Side-chain swaps in a nanobody against an ETS domain-containing protein

The target is an ETS domain-containing protein, or possibly one domain of it: NGPIQLWQFLLDLLMNPNYCHVIAWTGDGWEFKLINPDKVAELWGRQKCKPKMNYEKLSRGLRYYYDKKIIIKTAGKRYVYRFICDMKQLVMSDSPSEL

The starting binder is a nanobody (VHH): EVQLVESGGGVVQPGGSLRLSCAASGFINNFGNMYWYRQAAGIERELIASIDSFGVKNYVDSVKGRFTISRDNSENTMYLQMNSLRAEDTGLYYCAKYDITRTDGDKTILTIRLVWGQGTLVTVSS

Computed backbone of the complex, before any changes:
Amino acid sequence: NGPIQLWQFLLDLLMNPNYCHVIAWTGDGWEFKLINPDKVAELWGRQKCKPKMNYEKLSRGLRYYYDKKIIIKTAGKRYVYRFICDMKQLVMSDSPSEL
Amino acid sequence: EVQLVESGGGVVQPGGSLRLSCAASGFINNFGNMYWYRQAAGIERELIASIDSFGVKNYVDSVKGRFTISRDNSENTMYLQMNSLRAEDTGLYYCAKYDITRTDGDKTILTIRLVWGQGTLVTVSS
């Protein structure tokens, strides 16, 4: 639907092994951690052509998803969020970069 | 409907060059990683190169220095420039891209699917 949305961008990063030190799945279902939240915000700002993007602004974008039932914050854990929508992975046996 | 279409394959002598193209269409997210794979007869498809949305490129050792991946910023098109081709580069070359879709109804479903093209044949022979 037009320009990339924040949830799509985060998924793209999570699926890219180059960024595993910046954002990563925690291993608990669809839970993920912004390991380097400032770097995630910087990358998001580059995507949106917004050089003053920071984690505070990005986190406000994430809070928008709580009412949309897409992403929520994991209580008690800093920088940890979860996709709460049903996620269906139809990924083939041929994963691109990992065994 | 999402689609990847490879082109540019052909027959070339050892030491020659080919440029492959991959045109992507129908993806809701025009942003995202794109990949080149190849498959020689009797072997599993192997990832040989990738490029992300920020232009960061990766290659397997067997093609480093000989192949260059790139993408066109104005279109969802990816390229693979293949130089110094060898007999072992012979195979069917595929591009691939993840399709990430959202379906809203009684509940929201996100679907993640790796999409493949039909492939383009590269033959390196004397």

The site includes a helical stretch of the target bearing Trp7, Phe9, Leu11, Asp12 and Met15, a polar loop with Asn16, Asn18 and Tyr19, and a strand from Asp86 to Leu90. The starting binder's CDR1 and CDR2 loops meet the helix and polar loop, while CDR3 covers hydrophobic helix residues and pairs with the strand. Numbering is sequential along each chain and follows no antibody scheme.

All structures, and all verdicts on whether a swap helps, hurts or preserves binding, are computed rather than measured.

Candidate 1. Binder arginine 102, which rests against target Trp7 and Ile70 from CDR3, goes to glutamine. Predicted binding is essentially unchanged, and the starting design remains the running best. The binder adopts a different pose, with Gln102 hydrogen-bonding to target Trp30, so one set of contacts may substitute for another.

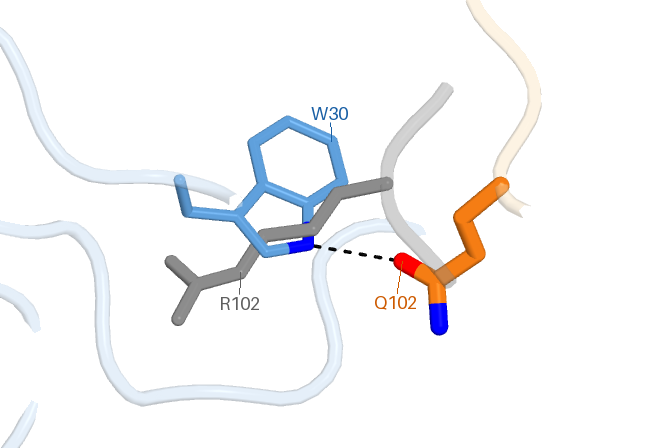
Arginine 102 to glutamine near target Trp30, with the old binder laid onto the new pose (old side chain gray, new one orange, target residues blue). In every panel, a dashed line is a polar contact in that particular model; some don't hold up in repeat predictions, and the text doesn't count them.

Candidate 2. The binder swaps are isoleucine 28 to threonine in CDR1 and isoleucine 109 to threonine in CDR3. Ile28 grazes target Asn1, Gly2 and Gln8, and Ile109 grazes target Asp86 and Lys88. The pair is predicted to improve binding and is carried forward. Thr28 remains peripheral, Thr109 settles against Asp86 and Lys88, and binder Arg102 loses target Ile70. A small polar side chain plausibly suits those charged neighbours, though neither swap is tested alone.

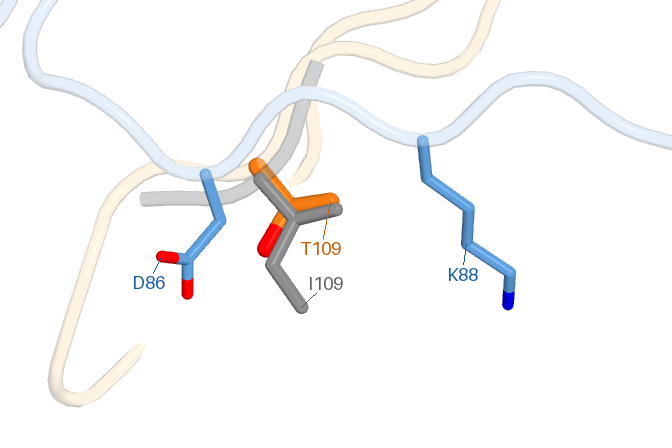
Isoleucine 109 to threonine, with target Asp86 and Lys88.

Candidate 3. In CDR1, threonine 28 goes to leucine and asparagine 29 to aspartate. Thr28 lightly touches target Asn1, Gly2 and Gln8, and Asn29 skims target Gln8 and Asp12. Predicted binding is much weaker. Apart from Asp29 no longer reaching Asp12, the contacts hardly change and explain little. Repulsion between the two carboxylates is one possibility.

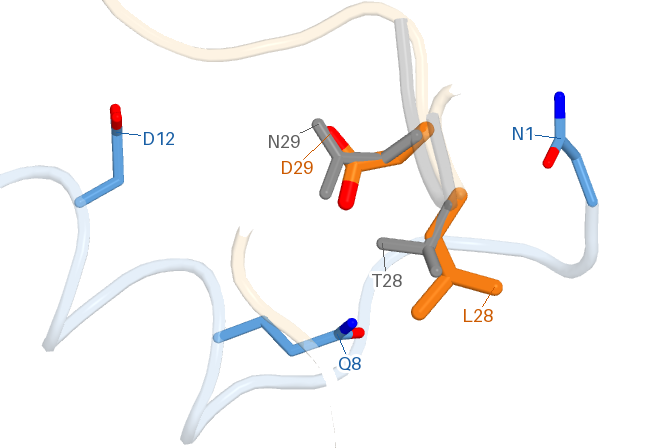
Threonine 28 to leucine and asparagine 29 to aspartate, with target Asn1, Gln8 and Asp12.

Candidate 4. This combines phenylalanine 31 to isoleucine in CDR1 with isoleucine 100 to aspartate in CDR3. Phe31 lies against target Ile4, Gln8 and Asp12, and Ile100 against target Trp7, Leu11 and Met15. The swaps are predicted to destabilize the complex severely, and no reliable pose emerges. Burying a charge in a hydrophobic patch is a likely cost, and losing the aromatic ring may add to it.

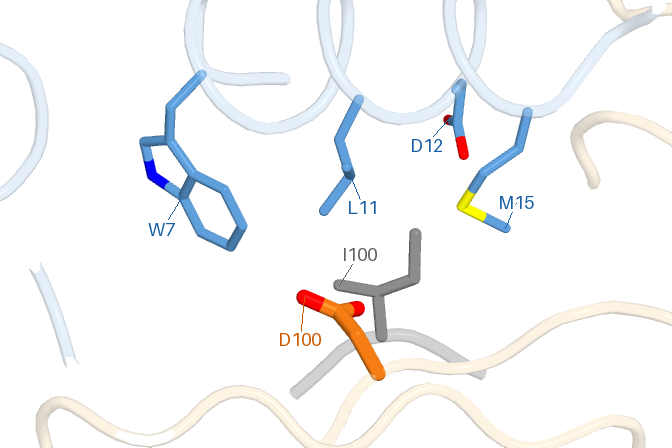
Isoleucine 100 to aspartate, laid onto the earlier pose, with target Trp7, Leu11, Asp12 and Met15.

Candidate 5. Phenylalanine 54 goes to glycine in CDR2, and binder threonine 109 returns to isoleucine. Phe54 contacts target Phe9, Leu43 and Arg46, while Thr109 contacts target Asp86 and Lys88. Predicted binding is far weaker, and the binder cannot be placed with confidence. The starting design accommodates Ile109, so suspicion falls mainly on glycine, which has no side chain to fill the ring's space.

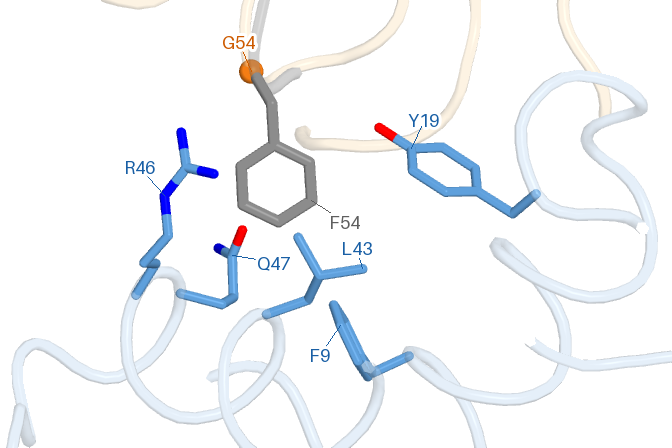
Phenylalanine 54 to glycine, laid onto the earlier pose, with target Phe9, Tyr19, Leu43 and Arg46.

Candidate 6. The binder takes asparagine 33 to threonine in CDR1 and arginine 102 to tyrosine. Asn33 hydrogen-bonds to target Asn16, and Arg102 leans on target Trp7. Together they are predicted to impair binding. Thr33 bonds to target Asp12 instead, and Tyr102 keeps Trp7. Target Asn18 trades binder Asn58 for Ser50 as its partner, and binder Thr109 loses target Asp86. The rearranged polar network may fit less well.

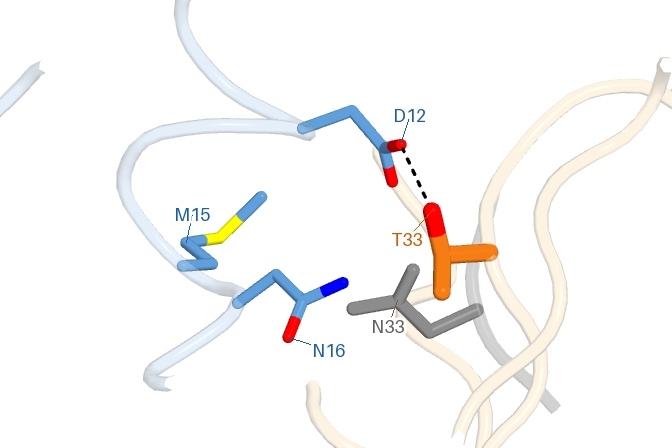
Asparagine 33 to threonine, with target Asp12, Met15 and Asn16.

Candidate 7. Binder asparagine 29, which only brushes target Gln8 and Asp12, goes to lysine, and threonine 111, against target Leu90, goes to tyrosine. Predicted binding is weaker. Lys29 lies along target Gly2, Pro3, Ile4 and Gln8 and bonds to the Pro3 backbone, while Tyr111 adds target Lys88. However, binder Leu110 loses target Phe83 and binder Ile112 loses target Leu11, suggesting that gains at the rim do not repay lost hydrophobic packing.

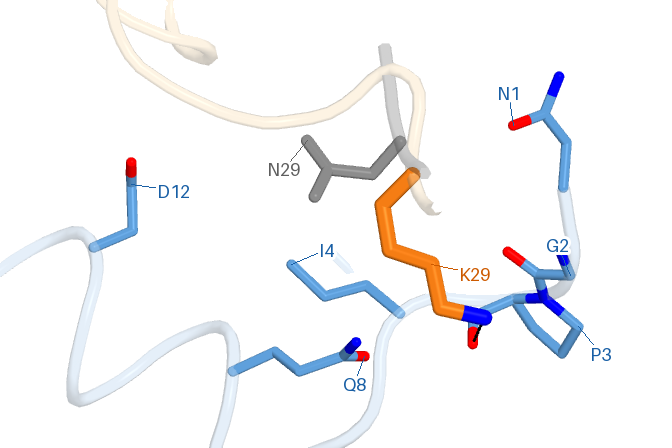
Asparagine 29 to lysine, with target Gly2, Pro3, Ile4 and Gln8.

Candidate 8. CDR2 receives aspartate 52 to tyrosine and phenylalanine 54 to tryptophan. Asp52 hydrogen-bonds to target Tyr19, and Phe54 sits against target Phe9, Leu43 and Arg46. The pair is predicted to impair binding greatly, leaving no dependable pose. Two enlarged side chains so close together may overcrowd this surface.

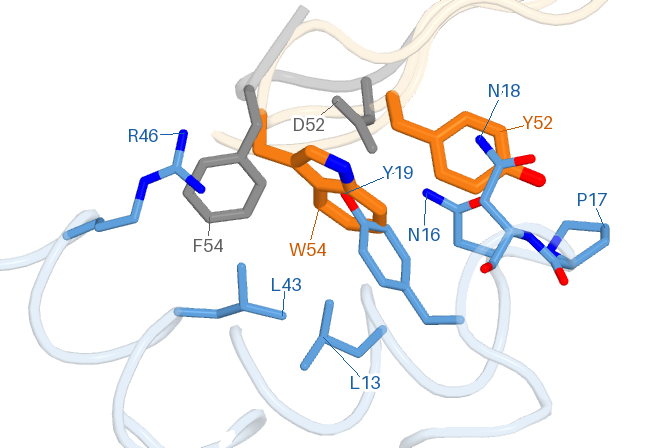
Aspartate 52 to tyrosine and phenylalanine 54 to tryptophan, laid onto the earlier pose, with target Asn16, Tyr19, Leu43 and Arg46.

Candidate 9. The only swap is leucine 110 to isoleucine in CDR3. Leu110 nestles among target Trp7, Phe83, Cys85 and Met87, and its backbone pairs with target Asp86 and Lys88. This is predicted to stabilize the complex and becomes the running best. Ile110 keeps the same partners, while binder Thr28 and Asn29 engage target Gln8 and binder Arg102 regains target Ile70. Isoleucine branches next to the backbone and favors extended conformations, which may steady the strand pairing.

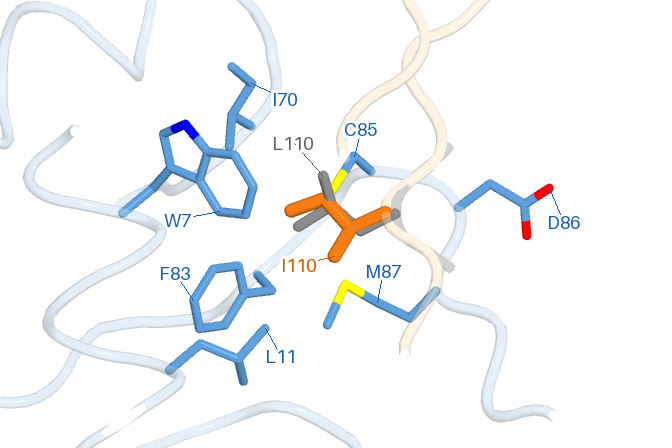
Leucine 110 to isoleucine, with target Trp7, Phe83, Cys85 and Met87.

Candidate 10. Binder aspartate 52 goes to asparagine, and tyrosine 98 in CDR3 to isoleucine. Asp52 hydrogen-bonds to target Asn16 and Tyr19, and Tyr98 covers target Met15. Predicted binding is much weaker. Asn52 keeps only the Tyr19 bond, Ile98 still touches Met15, and binder Thr28 and Asn29 lose their hold on target Gln8. The polar loop may prefer a carboxylate as its hydrogen-bond acceptor, although the missing ring could also matter.

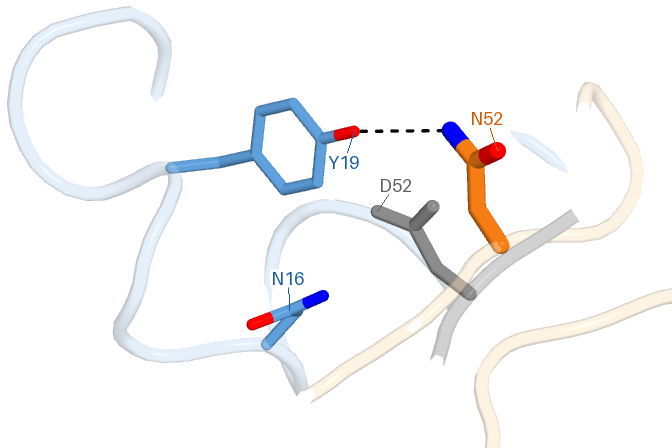
Aspartate 52 to asparagine, with target Asn16 and Tyr19.

Candidate 11. CDR3 takes isoleucine 100 to proline and isoleucine 110 to valine. Ile100 touches target Trp7, Leu11, Asp12 and Met15, and its backbone bonds to target Gln8. Ile110 occupies the target's Trp7, Phe83, Cys85 and Met87 pocket. The swaps are predicted to destabilize the complex sharply, with no trustworthy pose. Proline cannot donate a backbone hydrogen bond and valine may underfill the pocket, so either could be responsible.

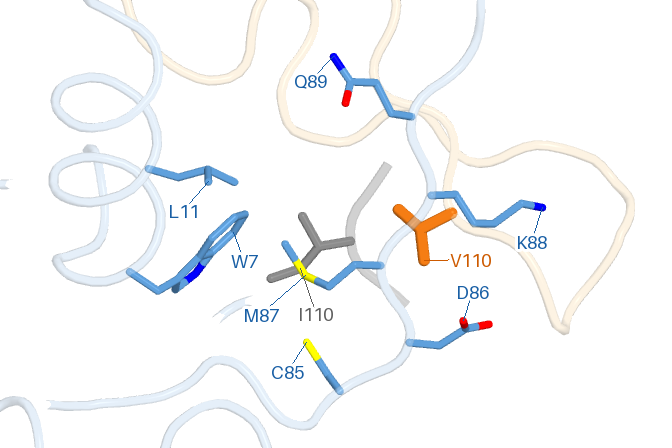
Isoleucine 110 to valine, laid onto the earlier pose, with target Trp7, Leu11, Cys85 and Met87.

Candidate 12. Binder asparagine 33, hydrogen-bonded to target Asn16, goes to isoleucine, and leucine 114, which skims target Leu90 and Met92 from CDR3, goes to valine. Predicted binding is stronger, and both swaps join the running best. Ile33 only grazes Asn16, but Val114 and binder Tyr35 now meet target Pro96. Binder Thr28 shifts its hydrogen bond from target Gln8 to the Gly2 backbone, and binder Asn29 bonds to Gln8. The smaller valine may let the target's tail approach, though the two effects cannot be separated.

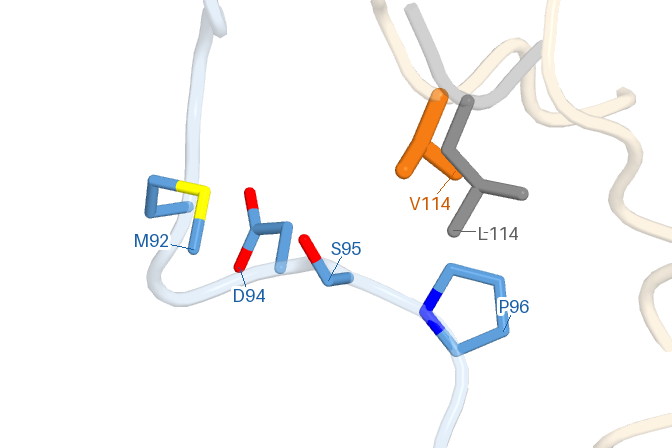
Leucine 114 to valine, with target Met92, Asp94, Ser95 and Pro96.

Candidate 13. The binder swaps are asparagine 30 to tyrosine and alanine 96 to serine, at positions that just reach target Asn1 and Pro96, respectively. Predicted binding stays about level, so the running best stands. Tyr30 rests on Asn1, Ser96 has no lasting target contact, and binder Ile112 loses target Trp30. Contact with a chain end probably contributes little.

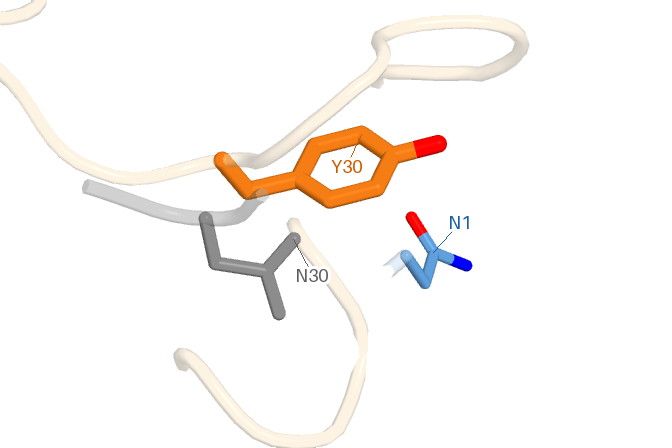
Asparagine 30 to tyrosine, with target Asn1.

Candidate 14. Binder isoleucine 110, seated among target Trp7, Phe83, Cys85 and Met87, goes back to leucine. The reversal is predicted to impair binding greatly. Leu110 retains those partners and the backbone pairing, yet binder Thr28 loses target Gly2, and binder Asn29 loses its contacts with target Ile4 and Gln8. Local contacts do not explain the drop. As in candidate 9, side-chain shape here seems to affect how CDR1 is seated.

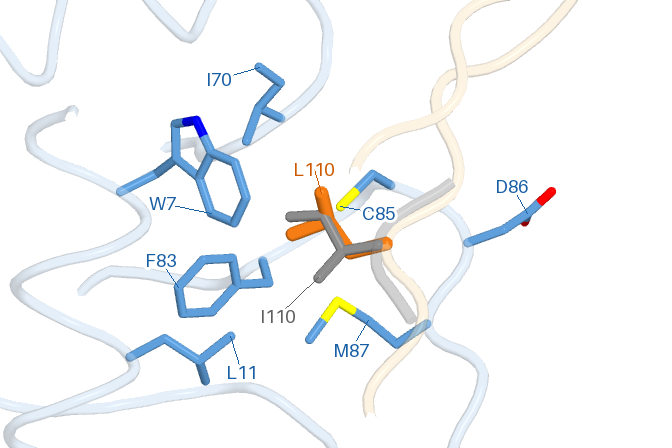
Isoleucine 110 to leucine, with target Trp7, Phe83, Cys85 and Met87.

Candidate 15. In CDR3, isoleucine 100 goes to arginine and isoleucine 110 to tyrosine. Ile100 lies on target Trp7, Gln8, Leu11 and Met15, and Ile110 fills the neighbouring Trp7 pocket. Predicted binding is far weaker, and no convincing pose is found. A long charged side chain and a bulky ring are probably both hard to fit into these hydrophobic sites.

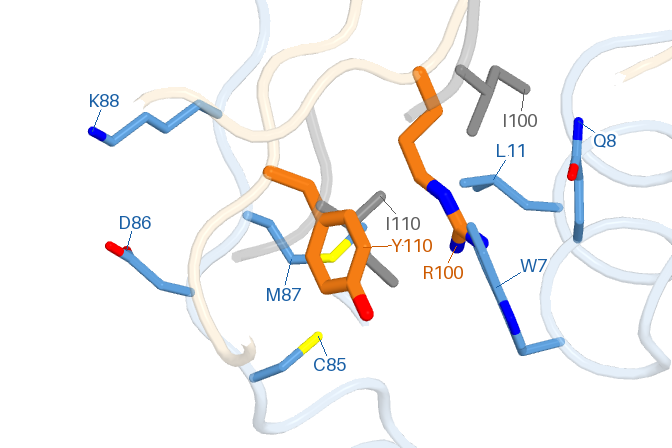
Isoleucine 100 to arginine and isoleucine 110 to tyrosine, laid onto the earlier pose, with target Trp7, Gln8, Leu11 and Met87.

Candidate 16. Binder phenylalanine 54, now against target Phe9, Tyr19 and Leu43, goes to tyrosine, and isoleucine 110, whose backbone pairs with target Asp86 and Lys88, goes to proline. This is predicted to destabilize the complex heavily, and the pose is uncertain. Proline probably disrupts the strand pairing, while the effect of the added hydroxyl alone is unknown.

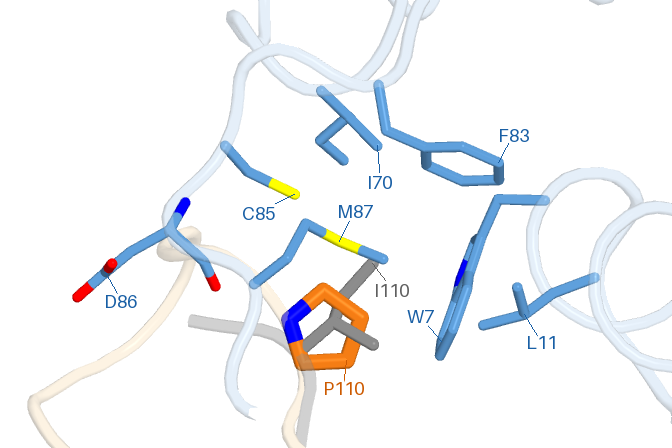
Isoleucine 110 to proline, laid onto the earlier pose, with target Trp7, Cys85, Asp86 and Met87.

The overall best is candidate 12, which differs from the start at Thr28, Ile33, Thr109, Ile110 and Val114. Its predicted binding is far stronger than the starting design's, and its interface is modelled with confidence.

Its sequence is: EVQLVESGGGVVQPGGSLRLSCAASGFTNNFGIMYWYRQAAGIERELIASIDSFGVKNYVDSVKGRFTISRDNSENTMYLQMNSLRAEDTGLYYCAKYDITRTDGDKTTITIRVVWGQGTLVTVSS

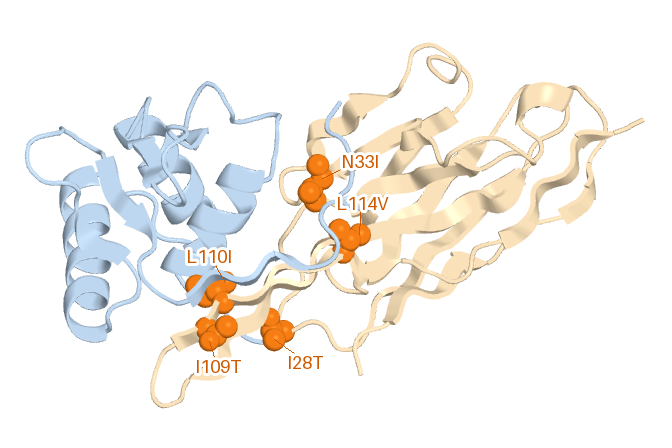
The whole final complex, with the target pale blue, the binder pale orange and side chains that differ from the start as orange spheres.

Against this target, the predictions favor a CDR3 that pairs its backbone at positions 108, 110 and 112 with target Asp86, Lys88 and Leu90, while binder Ile100, Ile110 and Ile112 cover the hydrophobic surface around target Trp7, Leu11 and Met15. Isoleucine over leucine at 110 is the clearest preference, since it is isolated in both directions.

The other preferences rest on paired swaps and are less certain. They point to binder Phe31 near target Ile4, Phe54 against target Phe9 and Leu43, Tyr98 on target Met15, and the Asp52 carboxylate facing target Asn16 and Tyr19. At the edges, the modest side chains of binder Thr28, Thr109 and Val114 accompany stronger predicted binding.

The predictions argue against charge or proline at binder position 100, proline or a bulky ring at 110, removing the ring at 54, and enlarging 52 and 54 together. Extra contacts at the rim appear to be a poor trade when they loosen the hydrophobic core of the interface.